Our target was general odorant-binding protein 57c-like, from Musca.

Target sequence: MHFLKIVFIIVTAAALTKAKTFAEVTHNKCRRMYGLSDNETTTMTNLLATIPNDIDVRYKCYMHCIMIGWGHLDEDGRFRIEWIKEDQHLSEDHLKVLENCIERHNGIDDQCEYVFTTTICAMEGYKDLE

Starting nanobody, numbered sequentially along the chain: QVQLQESGGGLVQPGGSLRLSCAASGDVSRIDNVGWYRQSPGKQRELVATISLSSNGAHVYSVKGRFTISRENAKNAWYLQMNSLKPEDTGVYYCHAVLEDGSESWGQGTQVTVSS

Backbone model:
Amino acid sequence: MHFLKIVFIIVTAAALTKAKTFAEVTHNKCRRMYGLSDNETTTMTNLLATIPNDIDVRYKCYMHCIMIGWGHLDEDGRFRIEWIKEDQHLSEDHLKVLENCIERHNGIDDQCEYVFTTTICAMEGYKDLE
Amino acid sequence: QVQLQESGGGLVQPGGSLRLSCAASGDVSRIDNVGWYRQSPGKQRELVATISLSSNGAHVYSVKGRFTISRENAKNAWYLQMNSLKPEDTGVYYCHAVLEDGSESWGQGTQVTVSS
Repeated sequence: MHFLKIVFIIVTAAALTKAKTFAEVTHNKCRRMYGLSDNETTTMTNLLATIPNDIDVRYKCYMHCIMIGWGHLDEDGRFRIEWIKEDQHLSEDHLKVLENCIERHNGIDDQCEYVFTTTICAMEGYKDLE
Repeated sequence: QVQLQESGGGLVQPGGSLRLSCAASGDVSRIDNVGWYRQSPGKQRELVATISLSSNGAHVYSVKGRFTISRENAKNAWYLQMNSLKPEDTGVYYCHAVLEDGSESWGQGTQVTVSS
């Protein structure tokens, strides 16, 4: 689950020198923009796979901010699929899941909800591949 | 390194409107994100609205549809339009900035009082 690993690495980044520093700055910038404590972000990250309906809107916007910081969104706020494939080393099967989720949710205008809903869709599809 | 100052607070009747302004000075080019928080007496400071200044387009979040954040293209001012004000909106309103290194800057606060 490379997509989930990026989210977890950003919140729990402790092991890599430069990647840890960039991830920590991005995490702090994004959580402070949306008024989230470290504890709140960790708690909601842990809930993503189990009860996504309880996720706070501030955390959805935090995720959007993180995706911008990692370069996963283009200038129109849409997923940069080919970049994500390369950056996350996605298999063709994982890429197809992501593409399907993007297509299914392309009609969502709110950018925070778009990123959140597409991510949850991909997470559920990735479970079917393991 | 970045100094923030609010203006536009005051006393207003329920149903009224106020427009808060934040002026930024210092290293304003380092500001990535801006917002507004409020604090009612005895309560914790809470997010009201935020907007990205450094993303590929404006990203806007507001806790209430009655409140709208906007910004100047220069990174030196942003605003909070508050409409249909209610007594529960009473509190001290703070402008807020997050810099590119993740650090924060806060204004001194401006009092908003909604009372009949």

Every structure and effect on binding was computed, not measured, with outcomes judged by how a structure prediction model rated the interface.

## Mutant 1: position 52

We began in the binder's CDR2, with phenylalanine in place of Ser52, and predicted binding was essentially unchanged. Serine had rested against target Met33, and the ring also reached Cys65 and Ile68. That extra hydrophobic contact earned nothing, so the starting design remained the current lead.

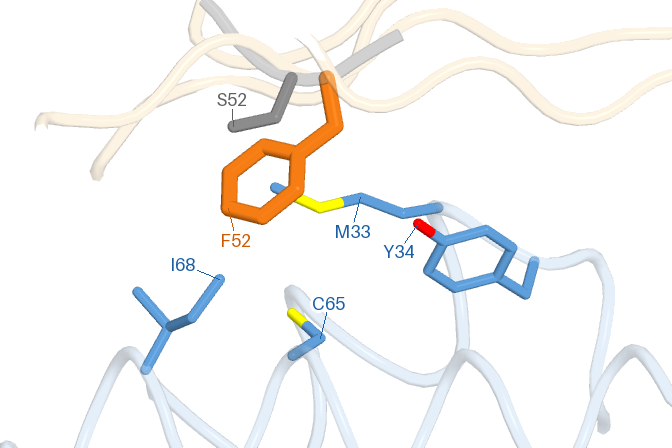
Phenylalanine (orange) in place of Ser52 (gray), with target Met33, Cys65 and Ile68 (blue). The close-ups each come from a single predicted structure, whose polar contacts are dashed; the text goes by what most predictions agree on, which may be fewer bonds.

## Mutant 2: positions 32 and 102

With tryptophan in place of both Asp32 and Gly102, predicted binding was far weaker. The aspartate had formed a salt bridge with target Lys29, and the glycine's backbone had hydrogen-bonded to target Arg32. The mutant could not be placed reliably, so lost charge pairing and excess bulk were only plausible explanations.

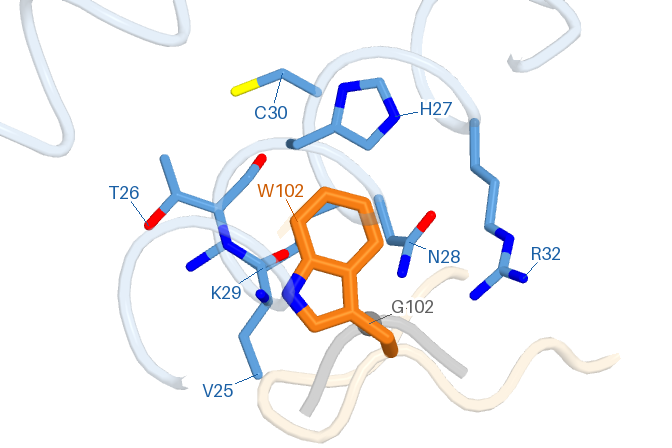
Tryptophan in place of Gly102, overlaid on the earlier pose, with target Asn28, Lys29 and Arg32.

## Mutant 3: position 59

Asparagine in place of His59 ranked about level with the current lead. Both side chains lay against target His64. Asparagine added a hydrogen bond to target Tyr34, perhaps merely replacing one with water, and it was not kept.

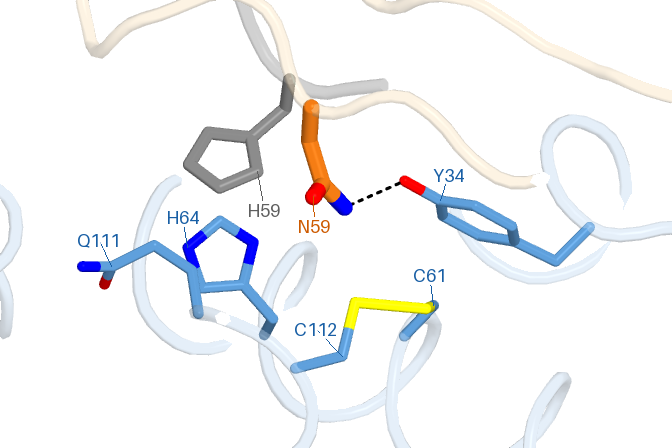
Asparagine in place of His59, with target Tyr34 and His64.

## Mutant 4: positions 98 and 99

In CDR3, threonine in place of Val98 and isoleucine in place of Leu99 reduced predicted binding. Valine had fitted against target Lys29 and Arg32, whereas threonine kept only Arg32. Position 99 just grazed Lys29 either way. A polar group may have suited those long aliphatic stems poorly, though neither substitution was tested alone.

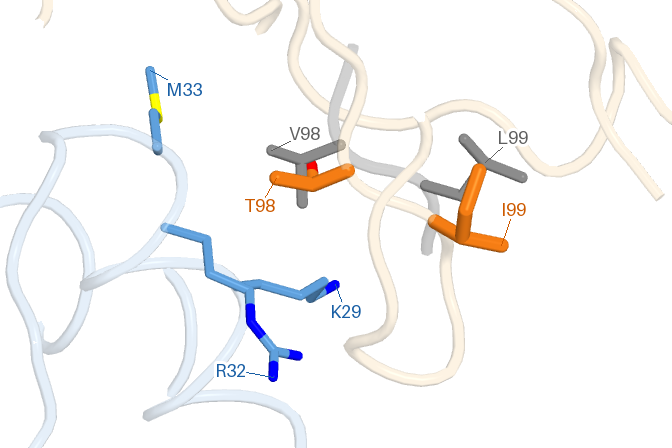
Threonine and isoleucine in place of Val98 and Leu99, with target Lys29 and Arg32.

## Mutant 5: positions 52 and 100

Next came aspartate in place of both Ser52 and Glu100, which left predicted binding about the same. Position 52 still met target Met33, and position 100 still skimmed target Val25 and Lys29. Elsewhere, binder Asn56 lost its hydrogen bond to the backbone of target Asp74, and binder His59 left target His64, at no evident net cost.

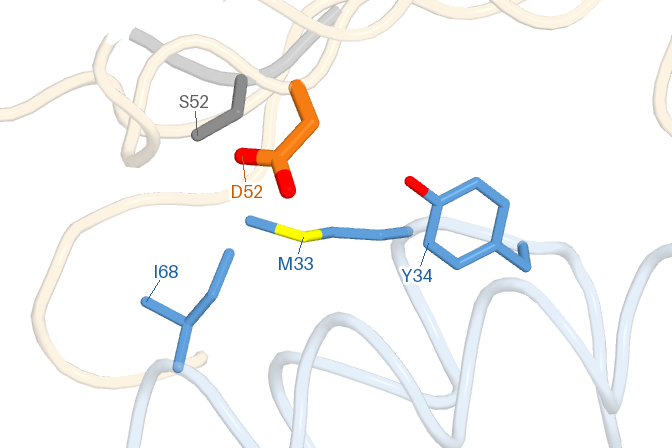
Aspartate in place of Ser52, with target Met33, Tyr34 and Ile68.

## Mutant 6: positions 56 and 98

Glycine in place of Asn56, with isoleucine in place of Val98, was inferior by the score. Isoleucine kept valine's contacts and added target Met33. Glycine, however, gave up the bond to target Asp74 and most contact with Glu75. A looser CDR2 or a crowded position 98 could have been responsible.

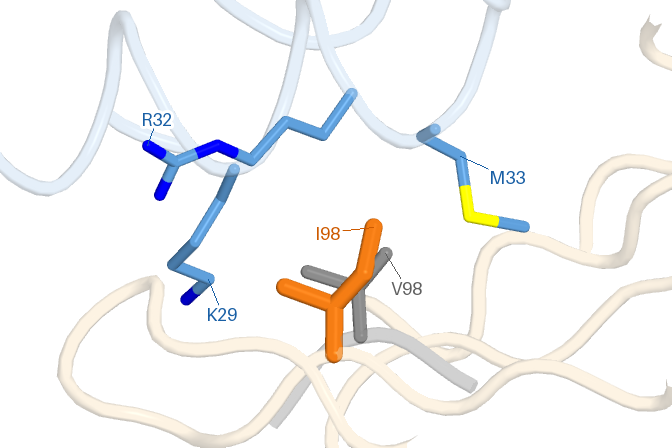
Isoleucine in place of Val98, with target Lys29, Arg32 and Met33.

## Mutant 7: positions 100 and 102

With aspartate in place of Glu100 and alanine in place of Gly102, predicted binding improved. Position 100 stayed at the fringe, while alanine kept the backbone hydrogen bond to target Arg32 and newly nestled against Asn28 and Lys29. Its methyl group may have filled a small gap, although the aspartate could have contributed. Both were carried forward in the current lead.

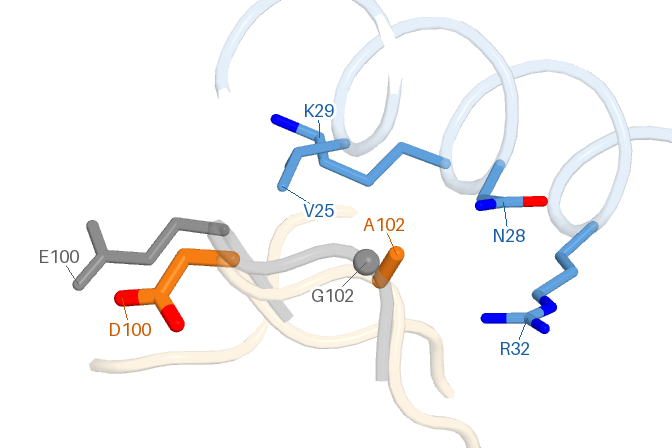
Aspartate and alanine in place of Glu100 and Gly102, with target Val25, Asn28, Lys29 and Arg32.

## Mutant 8: position 52

Asparagine in place of Ser52 ranked better. In the current lead, serine had only brushed target Met33 and Tyr34, whereas asparagine sat firmly against Met33, probably thanks to its longer reach. Binder Tyr61 lost contact with target Cys61, yet this mutant became the current lead.

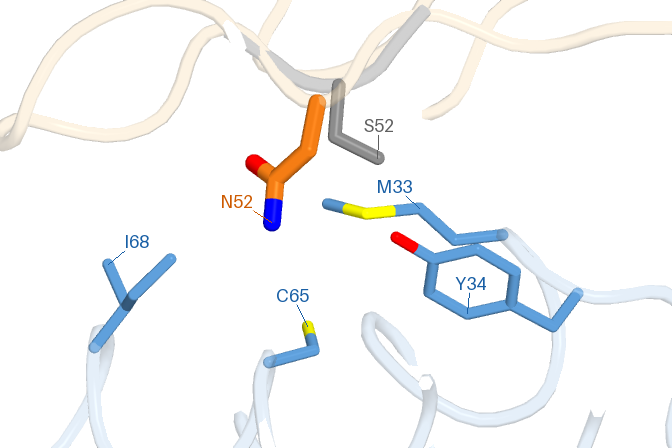
Asparagine in place of Ser52, with target Met33 and Tyr34.

## Mutant 9: positions 52 and 96

Methionine in place of Asn52, plus tyrosine in place of His96, was far inferior by the score. Methionine extended beyond target Met33 to Cys65 and Ile68, while position 96 still hardly met target Arg32. In the binder's framework, Tyr37 stopped resting on target Gly35. Since phenylalanine had been tolerated at 52 earlier, bulk there seemed an incomplete explanation, and the new tyrosine may have disturbed the framework.

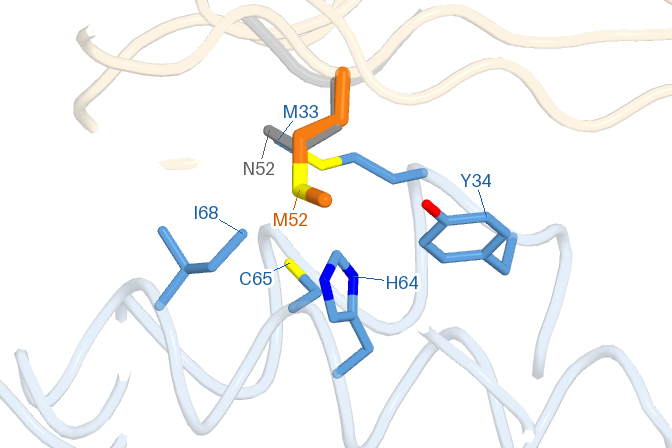
Methionine in place of Asn52, with target Met33, Cys65 and Ile68.

## Mutant 10: position 55

Valine in place of Ser55 made no appreciable difference to predicted binding. A glancing contact with target Ile68 became a closer hydrophobic one, but that patch again offered no reward, and serine stayed.

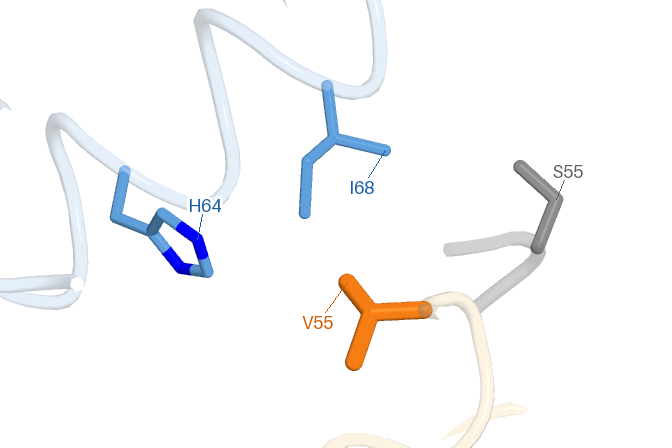
Valine in place of Ser55, with the old binder overlaid on the new pose beside target His64 and Ile68.

## Mutant 11: positions 52 and 102

Threonine in place of Asn52 and proline in place of Ala102 gave weaker predicted binding. Threonine held on to target Met33 and added a hydrogen bond to Tyr34, while proline preserved alanine's interactions. The contacts did not explain this decline.

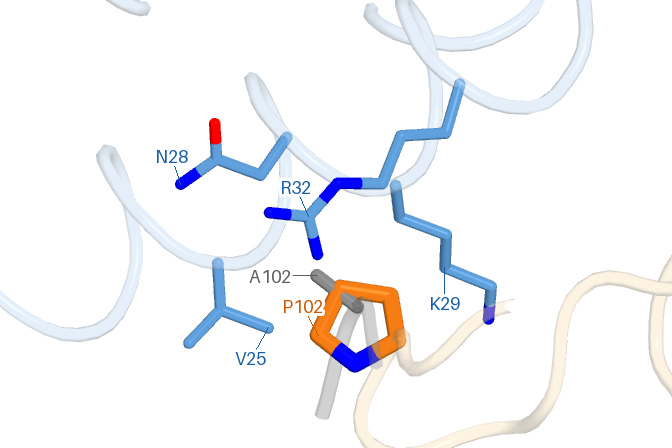
Proline in place of Ala102, with target Asn28, Lys29 and Arg32.

## Mutant 12: positions 56 and 101

Aspartate in place of Asn56, together with proline in place of Asp101, ranked far worse. Asparagine had bonded to the backbone of target Asp74, and position 101 had scarcely reached target Val25. No trustworthy pose emerged. Repulsion from target Asp74 and Glu75 was one possibility, and a distorted CDR3 another.

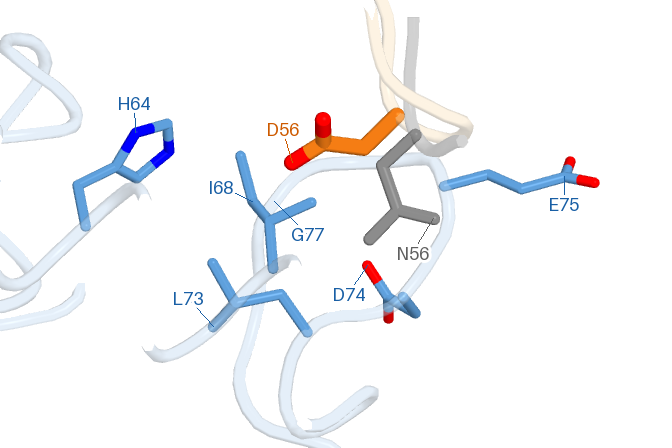
Aspartate in place of Asn56, with target Asp74 and Glu75.

## Mutant 13: positions 52 and 56

With serine in place of Asn52 and glycine in place of Asn56, predicted binding was reduced. Serine made only faint contact with target Met33, and glycine lost the bond to target Asp74, merely brushing Glu75. Undoing the gain of mutant 8 probably accounted for at least part of this.

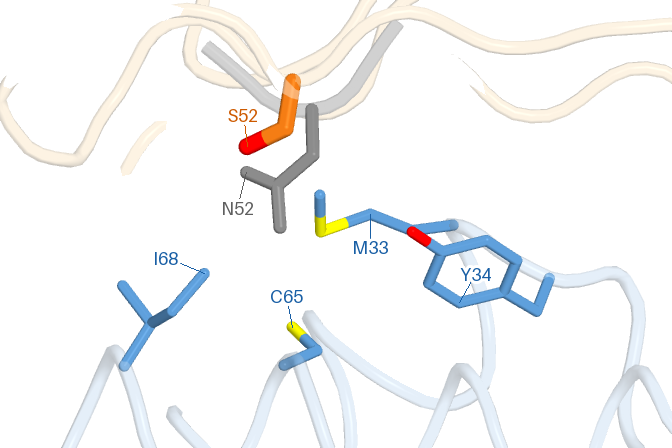
Serine in place of Asn52, with target Met33 and Tyr34.

## Mutant 14: positions 103 and 104

Glutamine in place of Ser103 and aspartate in place of Glu104 roughly tied with the current lead. Position 103 remained marginal, and the shorter acid lost glutamate's packing and salt bridge with target Arg32. Binder Tyr61 regained target Cys61, possibly compensating. Neither substitution was retained.

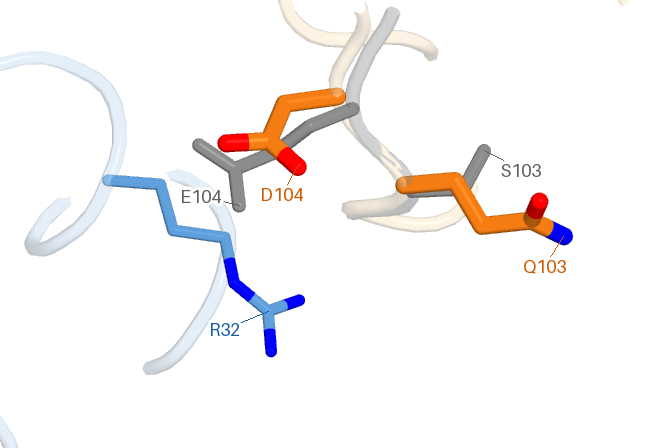
Glutamine and aspartate in place of Ser103 and Glu104, with target Arg32.

## Mutant 15: positions 33 and 54

Glycine in place of Asn33 in CDR1, with threonine in place of Ser54, was superior by the score. Curiously, contact thinned. Glycine only grazed target Met33, where asparagine had packed, and threonine kept serine's light touch on target Lys29 and Ile68 but not on Met33. The contacts left the gain unexplained, and both substitutions entered the current lead.

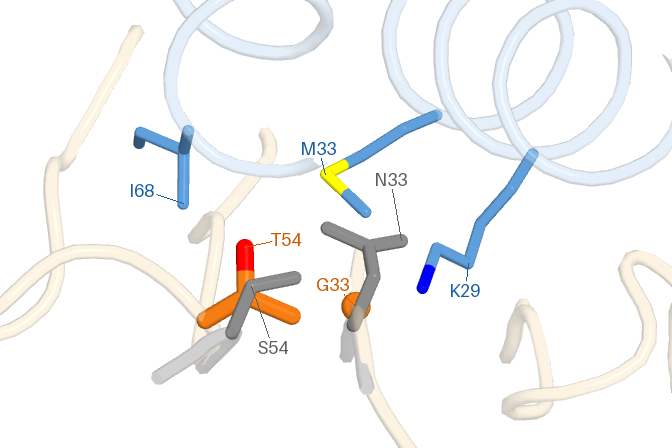
Glycine and threonine in place of Asn33 and Ser54, with target Lys29, Met33 and Ile68.

## Mutant 16: positions 51 and 54

Threonine in place of Ile51 and phenylalanine in place of Thr54 weakened predicted binding. Position 51 stayed barely within reach of target Met33. The ring turned light contacts into packing across target Lys29, Cys30, Cys65, Ile68 and Gly69, but binder Asn56 lost its hydrogen bond, by then to the backbone of target Glu75. The ring may have displaced CDR2, or losing isoleucine may have undermined that loop.

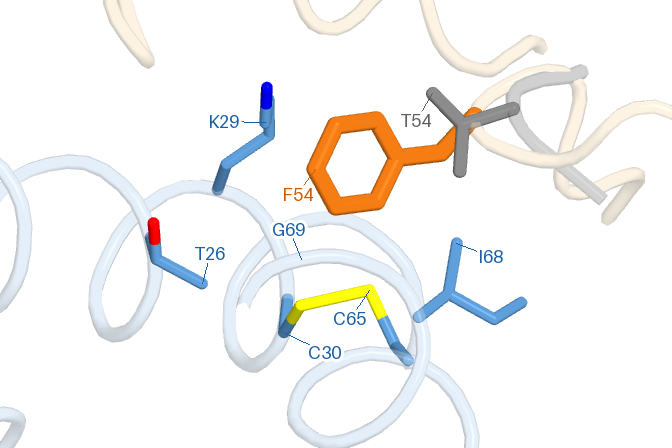
Phenylalanine in place of Thr54, with target Lys29, Cys30, Cys65, Ile68 and Gly69.

## What the predictions favored

The best design was mutant 15, which ranked far better than the start and had a confidently predicted interface. Its new residues were Gly33, Asn52, Thr54, Asp100 and Ala102.

Final sequence: QVQLQESGGGLVQPGGSLRLSCAASGDVSRIDGVGWYRQSPGKQRELVATINLTSNGAHVYSVKGRFTISRENAKNAWYLQMNSLKPEDTGVYYCHAVLDDASESWGQGTQVTVSS

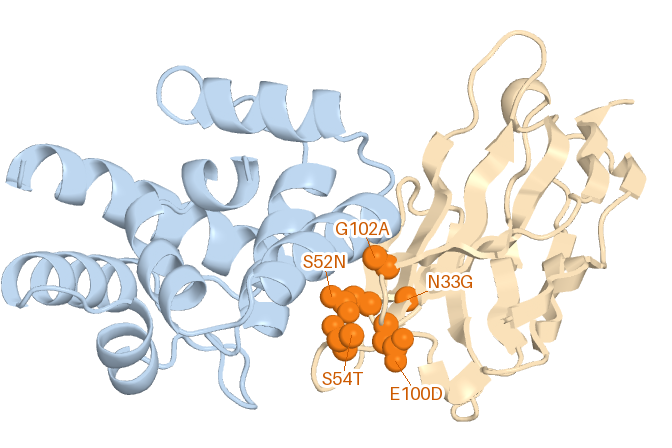
The final complex, with the target pale blue, the binder pale orange and the substituted side chains as orange spheres.

So what did this target want? The predictions favored a close fit along its stretch from Asn28 to Gly35. Target Lys29 and Arg32 were met by the binder's acidic Asp32 and Glu104, although the latter salt bridge appeared dispensable, and by compact, nonpolar Val98 and Ala102. Against target Met33, asparagine at 52 was the only substitution to help on its own.

The binder's framework carried much of the rest. Tyr37 hydrogen-bonded to the target backbone, while hydrophobic Leu47 and Tyr61, with Thr50 of CDR2, surrounded target Tyr34. At binder position 56, a neutral amide able to bond to backbone seemed preferable, though its replacements were never tested alone.

The predictions gave no reason to chase the target's Cys65 and Ile68 patch with larger hydrophobic residues. They also disfavored mutants carrying tryptophans at 32 and 102 or proline in CDR3, with the caveat that these all came as paired substitutions. What they favored were modest changes in side chain size, rather than more contact for its own sake.